A protein surface rich in proline poses an awkward chemical problem. Proline rings offer small nonpolar patches and have no backbone NH to donate, so a binder must combine close packing with whatever hydrogen bonds the surrounding chain allows. The site considered here, on demethyldecarbamoylnovobiocin O-methyltransferase from Actinomycetota, mixed prolines with polar, charged and aromatic residues across loops and a helical stretch.

Target sequence: MRLGRNLGDHPHDVLKYVLDKNPQGHAVEFGVYKGTTLALIAEHMPVTGFDSGQGLPEDWRPGFGKGRFAWKQPPAVPNADLVIGMFADTLPTWSPPDTLGLVHIDCDLYSSTVTVLRYLEPYLLPGCWIVFDEYHGYPGAEEHEAKAWAEFKDRTGIKTRVHGHGPEQLAIRVE

The starting binder was a nanobody of 113 residues: DVQLVESGGGLVQPGGSLRLSCAASESSFSRSAMAWYRQGPGEQRELVAVIFAGGGTYYADSVKGRFTISRDNAKNMVYLLMSNLRPEDTAVYYCNRGPWGPWGQGTQVTVSS

Predicted structure:
Amino acid sequence: MRLGRNLGDHPHDVLKYVLDKNPQGHAVEFGVYKGTTLALIAEHMPVTGFDSGQGLPEDWRPGFGKGRFAWKQPPAVPNADLVIGMFADTLPTWSPPDTLGLVHIDCDLYSSTVTVLRYLEPYLLPGCWIVFDEYHGYPGAEEHEAKAWAEFKDRTGIKTRVHGHGPEQLAIRVE
Amino acid sequence: DVQLVESGGGLVQPGGSLRLSCAASESSFSRSAMAWYRQGPGEQRELVAVIFAGGGTYYADSVKGRFTISRDNAKNMVYLLMSNLRPEDTAVYYCNRGPWGPWGQGTQVTVSS
Repeated sequence: MRLGRNLGDHPHDVLKYVLDKNPQGHAVEFGVYKGTTLALIAEHMPVTGFDSGQGLPEDWRPGFGKGRFAWKQPPAVPNADLVIGMFADTLPTWSPPDTLGLVHIDCDLYSSTVTVLRYLEPYLLPGCWIVFDEYHGYPGAEEHEAKAWAEFKDRTGIKTRVHGHGPEQLAIRVE
Repeated sequence: DVQLVESGGGLVQPGGSLRLSCAASESSFSRSAMAWYRQGPGEQRELVAVIFAGGGTYYADSVKGRFTISRDNAKNMVYLLMSNLRPEDTAVYYCNRGPWGPWGQGTQVTVSS
């Protein structure tokens, strides 16, 4: 329930911590934008990124409104697959090619996170790492990724352990 | 859209073996991860094993080393080979892509001495 250890002050330190644990299997990332973290994951393991390309589907927090983070064109990320579309349109027919070792949730909004967790539920198996990019540390954070995660845990009874945090990020592992 | 039909259950003594089959009606089956679940008397349904399109597998701790999940994509079949069966394996077994339903009738496995 606590945030665990402080894993660093850089927004990518939590993700790097998890990647240094050598997760096995396939990775997924929800929210790709410029592809910086997708490329980082792709250096360590096979990864599929999901993004609509149209930015946030609704307002999130001050300064980050609907359409923020939209692309003019998808990022070029060698060795990563990219699935373009709204999560509700792409996830129902998608299945991971292998066991999920890492799930990077970088989609900000409660509604987006609920959708992601719903369709990933069968694949969140013991050993899977989950990294939330916007879990805490900003005004209203309790209404978004953290809320979606709390509700998911409550409904499914999934057992997890918190490993650590960054400025807004959280690393957990499914047990 | 996709119908999943489980079969191969039955009554078996402790230590025995059974092979369950799951037949899918649609060819998109080969691109999906598939799983076996079970529900024992008075229990909630639980995940038993998963097989991914790439061939990777996952097993619940309670069945590791005793059960083997496999698939035949040409026939749209998933199998669960159960060995060294124990009374606590008694359950209705279901196959599905995930925990959401809808669920088929399942196939009953009863392990009784």

All structures and outcomes were computed, and no affinity was measured. Residues are numbered sequentially along each chain rather than by an antibody scheme.

In the starting model, Ala33 in the binder's CDR1 loop made a backbone hydrogen bond to target Ser95. In CDR2, Phe52 lay against target Pro96, Asp98 and Thr99, Gly54 shared a backbone hydrogen bond with target Pro97, and Tyr58 covered target Leu125 and Pro126. In CDR3, Arg97 hydrogen-bonded to the backbone of target Pro92, while Pro99 and Trp100 met the target's helix. Each design was made from, and compared with, the best one so far, called the reference.

## Design 1: Arg97Asn

Predicted binding worsened with Arg97Asn. The arginine in CDR3 had reached the backbone of target Pro92, whereas asparagine lost that hydrogen bond and only grazed target Tyr123. Asparagine can donate hydrogen bonds too, but it was probably too short to span this gap. The starting design remained the reference.

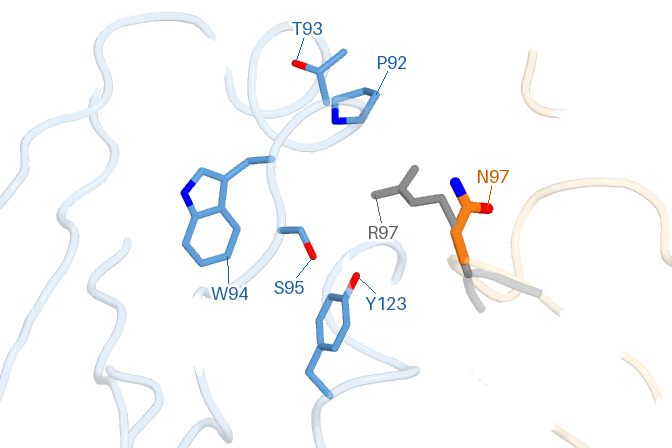
Arg97Asn, with the old side chain gray, the new one orange, and target Pro92, Thr93, Trp94, Ser95 and Tyr123 blue. Only one of the repeated predictions is pictured each time, with dashes for its possible hydrogen bonds; only those that persist from model to model count as bonds in the text.

## Design 2: Ser32His

Computed affinity for the target increased following Ser32His. Serine in CDR1 had only brushed target Ser95, and the larger histidine brushed target Thr93 as well. Extra reach toward these polar loop residues may have helped, although such faint contacts were a thin explanation. His32 was carried forward in the new reference.

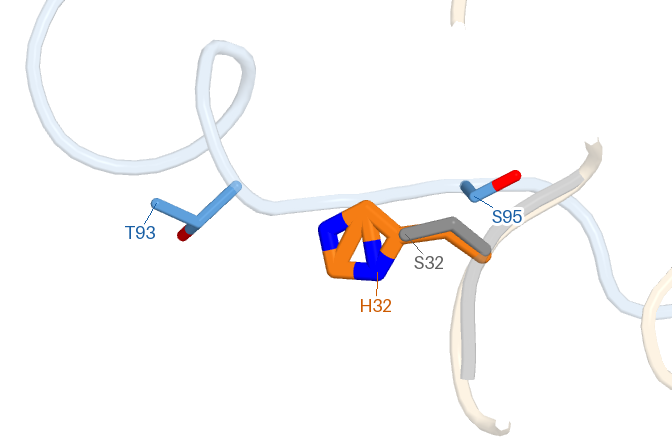
Ser32His beside target Thr93 and Ser95.

## Design 3: Pro99Thr

The Pro99Thr variant was predicted to bind far less tightly than the reference. The binder's proline had rested against Glu121 and Pro122 in the target helix, and threonine kept only the packing with Pro122. Because proline also restricts its own backbone, its removal may have loosened CDR3. The substitution was discarded.

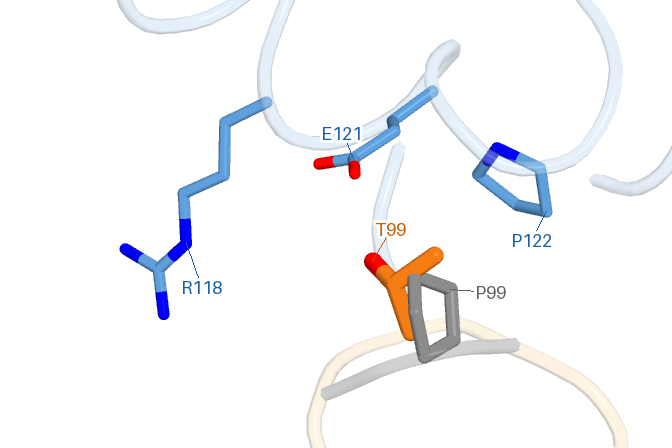
Pro99Thr with target Arg118, Glu121 and Pro122.

## Design 4: Trp100Phe

The binder bearing Trp100Phe was expected to stick to the target much worse than the reference. Tryptophan had hydrogen-bonded to the backbone of target Arg118 and pressed against target Tyr119 and Pro122. Phenylalanine simply leaned on Arg118. Its smaller ring has no NH donor, which suggested that aromatic character alone was insufficient here. Trp100 stayed.

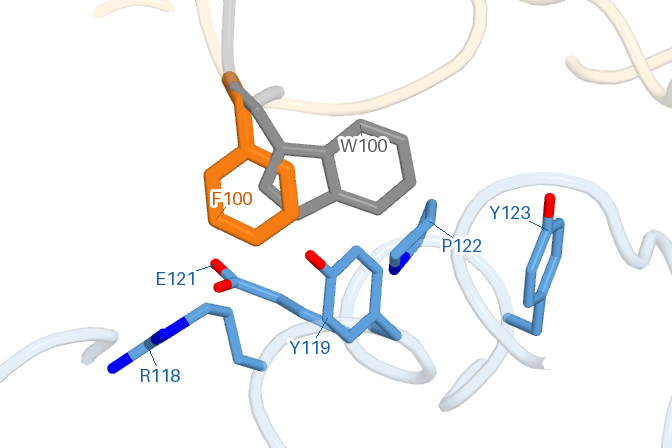
Trp100Phe among target Arg118, Tyr119, Glu121, Pro122 and Tyr123.

## Design 5: Tyr58Arg

In the Tyr58Arg mutant, modelled target binding was greatly diminished. Tyrosine in CDR2 had covered the nonpolar side chains of target Leu125 and Pro126, a patch that would seem ill suited to a flexible, charged arginine. The variant could not be placed reliably on the target, so its contacts were unknown, and it was dropped.

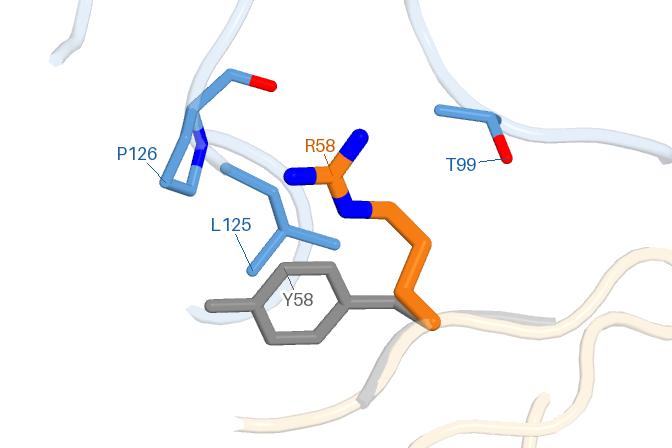
Tyr58Arg laid onto the earlier design's pose, near target Thr99, Leu125 and Pro126.

## Design 6: Arg31Ile

Arg31Ile seemed to hurt binding in the prediction. Arginine in CDR1 had made only glancing contact with target Ser95, and isoleucine touched target Thr93 and Ser95 just as lightly. Elsewhere, however, binder Arg97 lost its hydrogen bond to the backbone of target Pro92, so the cost may have been indirect. Arg31 was kept.

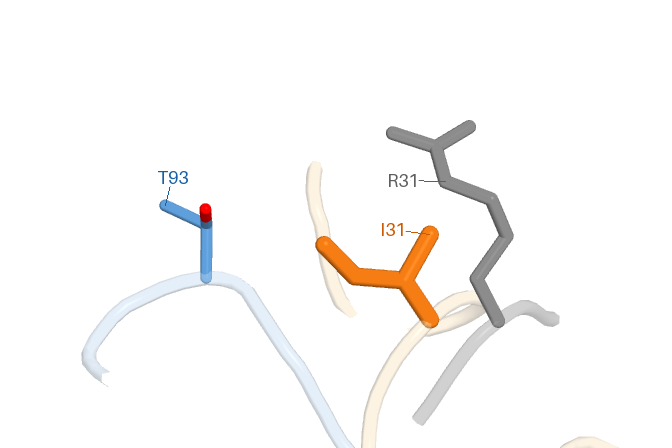
Arg31Ile beside target Thr93.

## Design 7: Arg97Ile

Computed binding worsened with Arg97Ile. The hydrocarbon side chain could not replace arginine's hydrogen bond to target Pro92, and it merely skimmed target Pro122 and Tyr123. Binder Trp100 also lost its bond to the backbone of target Arg118, hinting that position 97 influenced how the rest of CDR3 sat. The reference was unchanged.

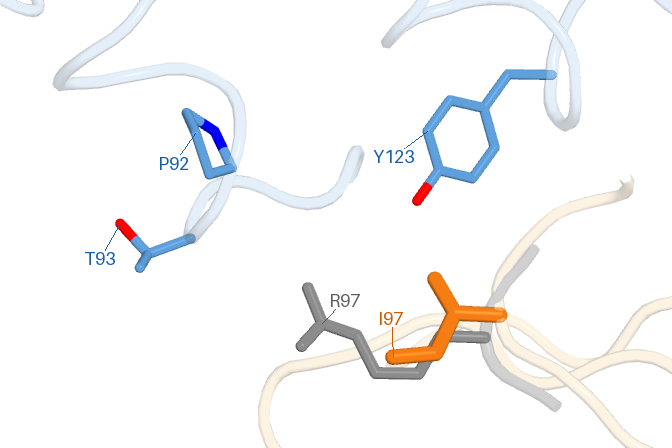
Arg97Ile with target Pro92, Thr93 and Tyr123.

## Design 8: Ala33Gly

Predicted affinity decreased sharply following Ala33Gly. Glycine kept the backbone hydrogen bond that alanine had made to target Ser95, so the contacts did not explain the result. One possibility was that removing the methyl group freed CDR1 to adopt more conformations, making the bound shape costlier to hold. Ala33 was retained.

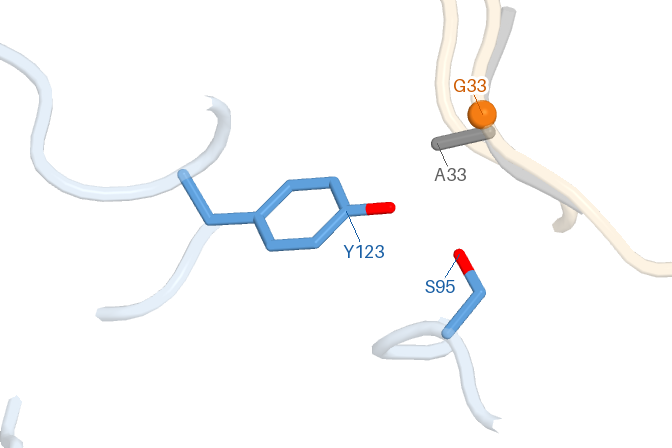
Ala33Gly with target Ser95 and Tyr123.

## Design 9: Arg97Tyr

The modelled complex with the Arg97Tyr variant held together far less tightly than the reference. Tyrosine gave up the hydrogen bond to target Pro92 for a marginal contact with target Tyr123, and the bond from binder Trp100 to target Arg118 disappeared again. A hydroxyl on a rigid ring apparently could not stand in for arginine's flexible reach. The design was set aside.

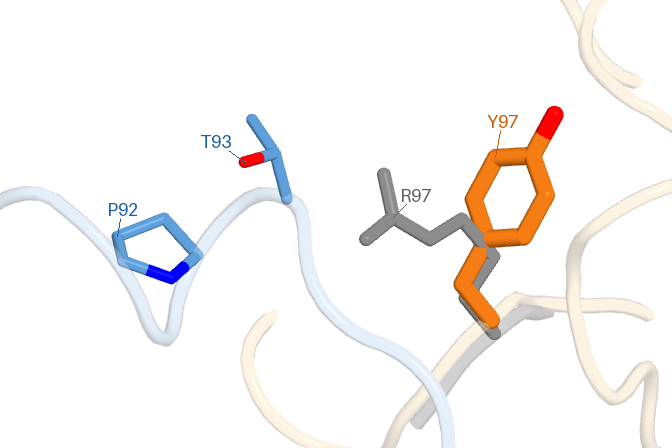
Arg97Tyr near target Pro92 and Thr93.

## Design 10: His32Asn

The binder bearing His32Asn was predicted to stick to the target better than the reference. Like histidine, asparagine made only light contact with target Thr93 and Ser95. A compact amide may have suited this polar edge or the shape of CDR1, but the contacts revealed no clear cause. The Asn32 design became the reference.

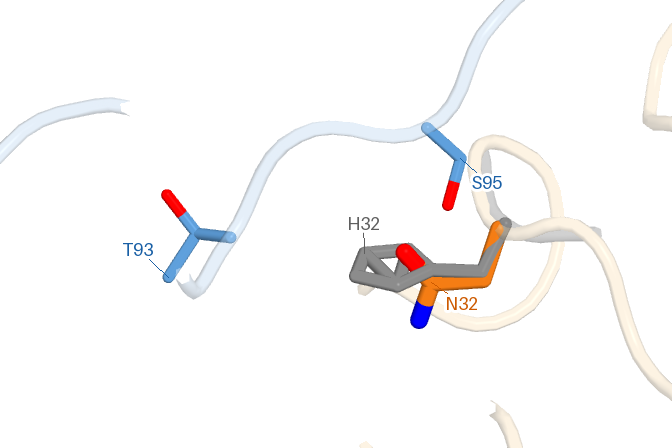
His32Asn beside target Thr93 and Ser95.

## Design 11: Arg97Thr

In the Arg97Thr mutant, computed target binding was severely diminished. Threonine scarcely reached target Pro122 and Tyr123 and lost the hydrogen bond to target Pro92, while binder Trp100 lost its bond to target Arg118. As with asparagine at this position, polarity without length appeared inadequate. Arg97 remained in place.

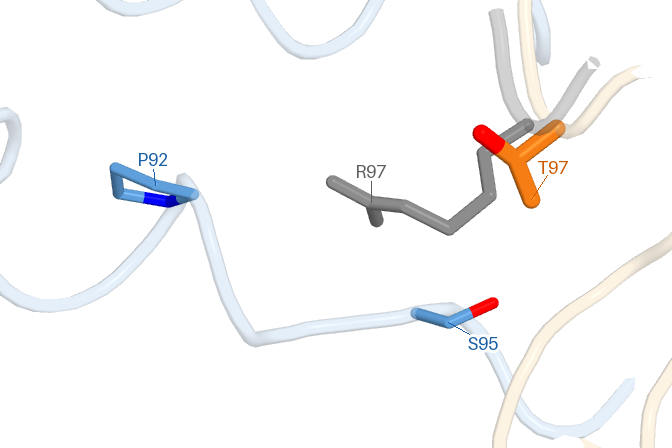
Arg97Thr with target Pro92 and Ser95.

## Design 12: Tyr58Met

Predicted binding worsened greatly with Tyr58Met. Tyrosine had lain across target Leu125 and Pro126, but no trustworthy arrangement emerged for the methionine variant. Since methionine is nonpolar and uncharged, the result suggested that hydrophobicity alone was not enough and that the flat ring mattered. The substitution was not kept.

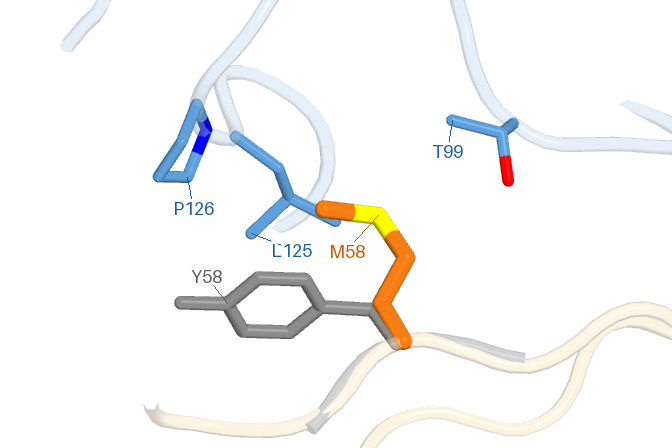
Tyr58Met laid onto the earlier design's pose, near target Thr99, Leu125 and Pro126.

## Design 13: Phe52Tyr

Modelled affinity fell steeply following Phe52Tyr. In the reference, this CDR2 phenylalanine nestled among target Pro96, Asp98, Thr99, Tyr123 and Leu125. The added hydroxyl may have crowded that space or been buried without a partner, though the variant's position was too uncertain to tell. Phe52 stayed.

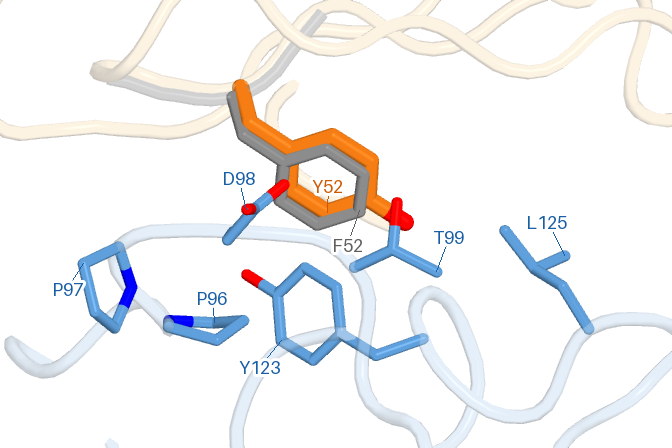
Phe52Tyr among target Pro96, Pro97, Asp98, Thr99, Tyr123 and Leu125.

## Design 14: Pro99Ala

The Pro99Ala variant was computed to bind much less tightly than the reference. Proline's packing against target Glu121 and Pro122 dwindled to a slight touch on Pro122, and neighbouring binder Trp100 lost its hydrogen bond to target Arg118. Together with the threonine result, this suggested that proline supplied both contact surface and loop shape. It was retained.

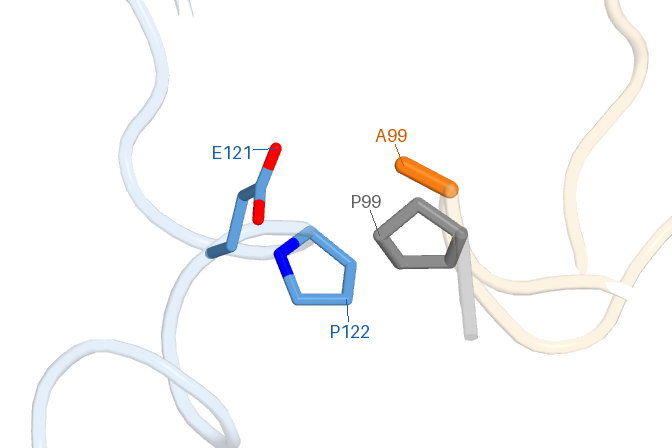
Pro99Ala beside target Glu121 and Pro122.

## Design 15: Tyr58Trp

The binder bearing Tyr58Trp was expected to hold the target less well than the reference. Tryptophan still rested on target Leu125 and Pro126, and the setback was milder than with arginine or methionine. An aromatic face therefore seemed useful, with tyrosine's size or hydroxyl perhaps giving the better fit. Tyr58 was kept.

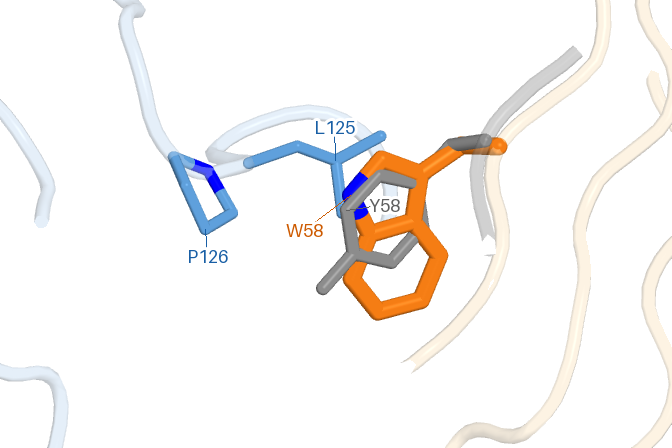
Tyr58Trp with target Leu125 and Pro126.

## Design 16: Phe52Ala

In the Phe52Ala mutant, predicted target binding was greatly reduced. The binder shifted, and alanine lay against target Pro92 instead of the residues that had surrounded the ring. Binder Gly54, Arg97 and Trp100 lost their hydrogen bonds to target Pro97, Pro92 and Arg118, respectively. The phenyl ring had probably helped to seat the whole interface, and the reference kept it.

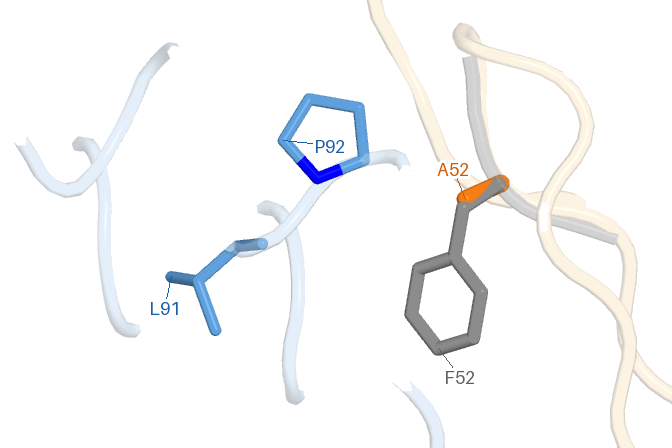
Phe52Ala with the old binder laid onto the new pose, near target Leu91 and Pro92.

## Design 17: Asn32Gln

Asn32Gln seemed roughly neutral for predicted binding. Glutamine carried the same amide on a chain one methylene longer and made similarly faint contact with target Thr93 and Ser95. This peripheral position apparently tolerated the extra length without profiting from it, so Asn32 stayed.

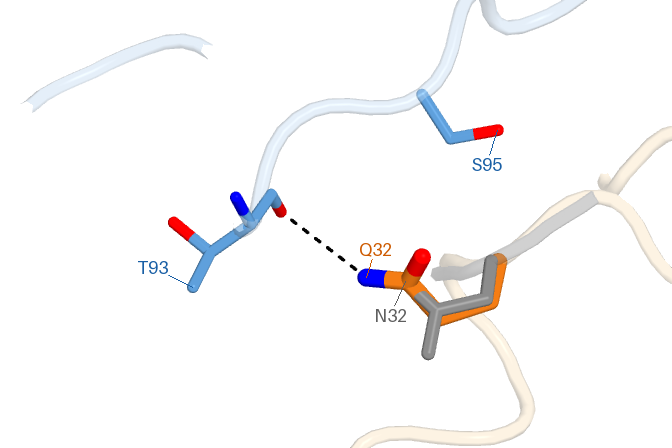
Asn32Gln beside target Thr93 and Ser95.

## The final design and its interface

The best design overall was design 10: DVQLVESGGGLVQPGGSLRLSCAASESSFSRNAMAWYRQGPGEQRELVAVIFAGGGTYYADSVKGRFTISRDNAKNMVYLLMSNLRPEDTAVYYCNRGPWGPWGQGTQVTVSS

It differed from the start only by Ser32Asn, reached by way of histidine. It was predicted to bind better than the starting nanobody, and its interface was modelled with moderate confidence.

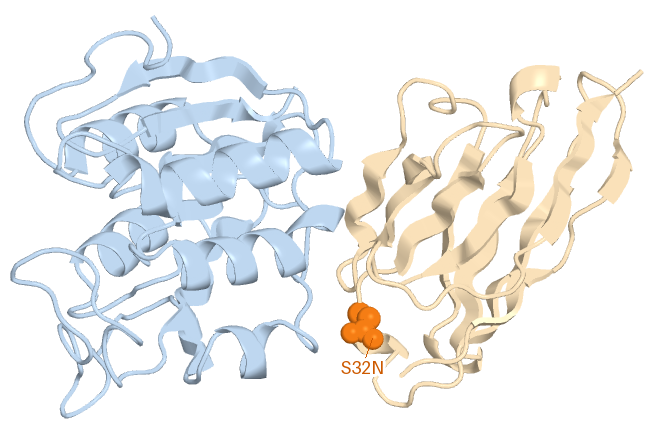
The whole final complex, with the target pale blue, the binder pale orange and the Ser32Asn side chain as orange spheres.

The predictions favored a binder that combined rings fitted against the target's proline-rich surface with hydrogen bonds to its backbone. In CDR2, this meant phenylalanine at position 52, neither trimmed nor hydroxylated, and tyrosine at 58 over target Leu125 and Pro126, where the nonaromatic replacements fared worst. Binder Gly54 contributed a backbone bond but was never varied.

In CDR3, the models preferred the long hydrogen-bond donor Arg97 for reaching target Pro92, the rigid Pro99 against the helix, and Trp100 for its broad ring and its bond to target Arg118. In CDR1, they favored keeping Arg31 and Ala33, even though their side chains showed little direct involvement.

The only predicted gains came at lightly engaged binder position 32, where asparagine or glutamine did best. The predictions thus favored a neutral amide at this polar edge, and argued against shrinking the interface rings, removing the donors that reached the target backbone, or making the binding loops more flexible.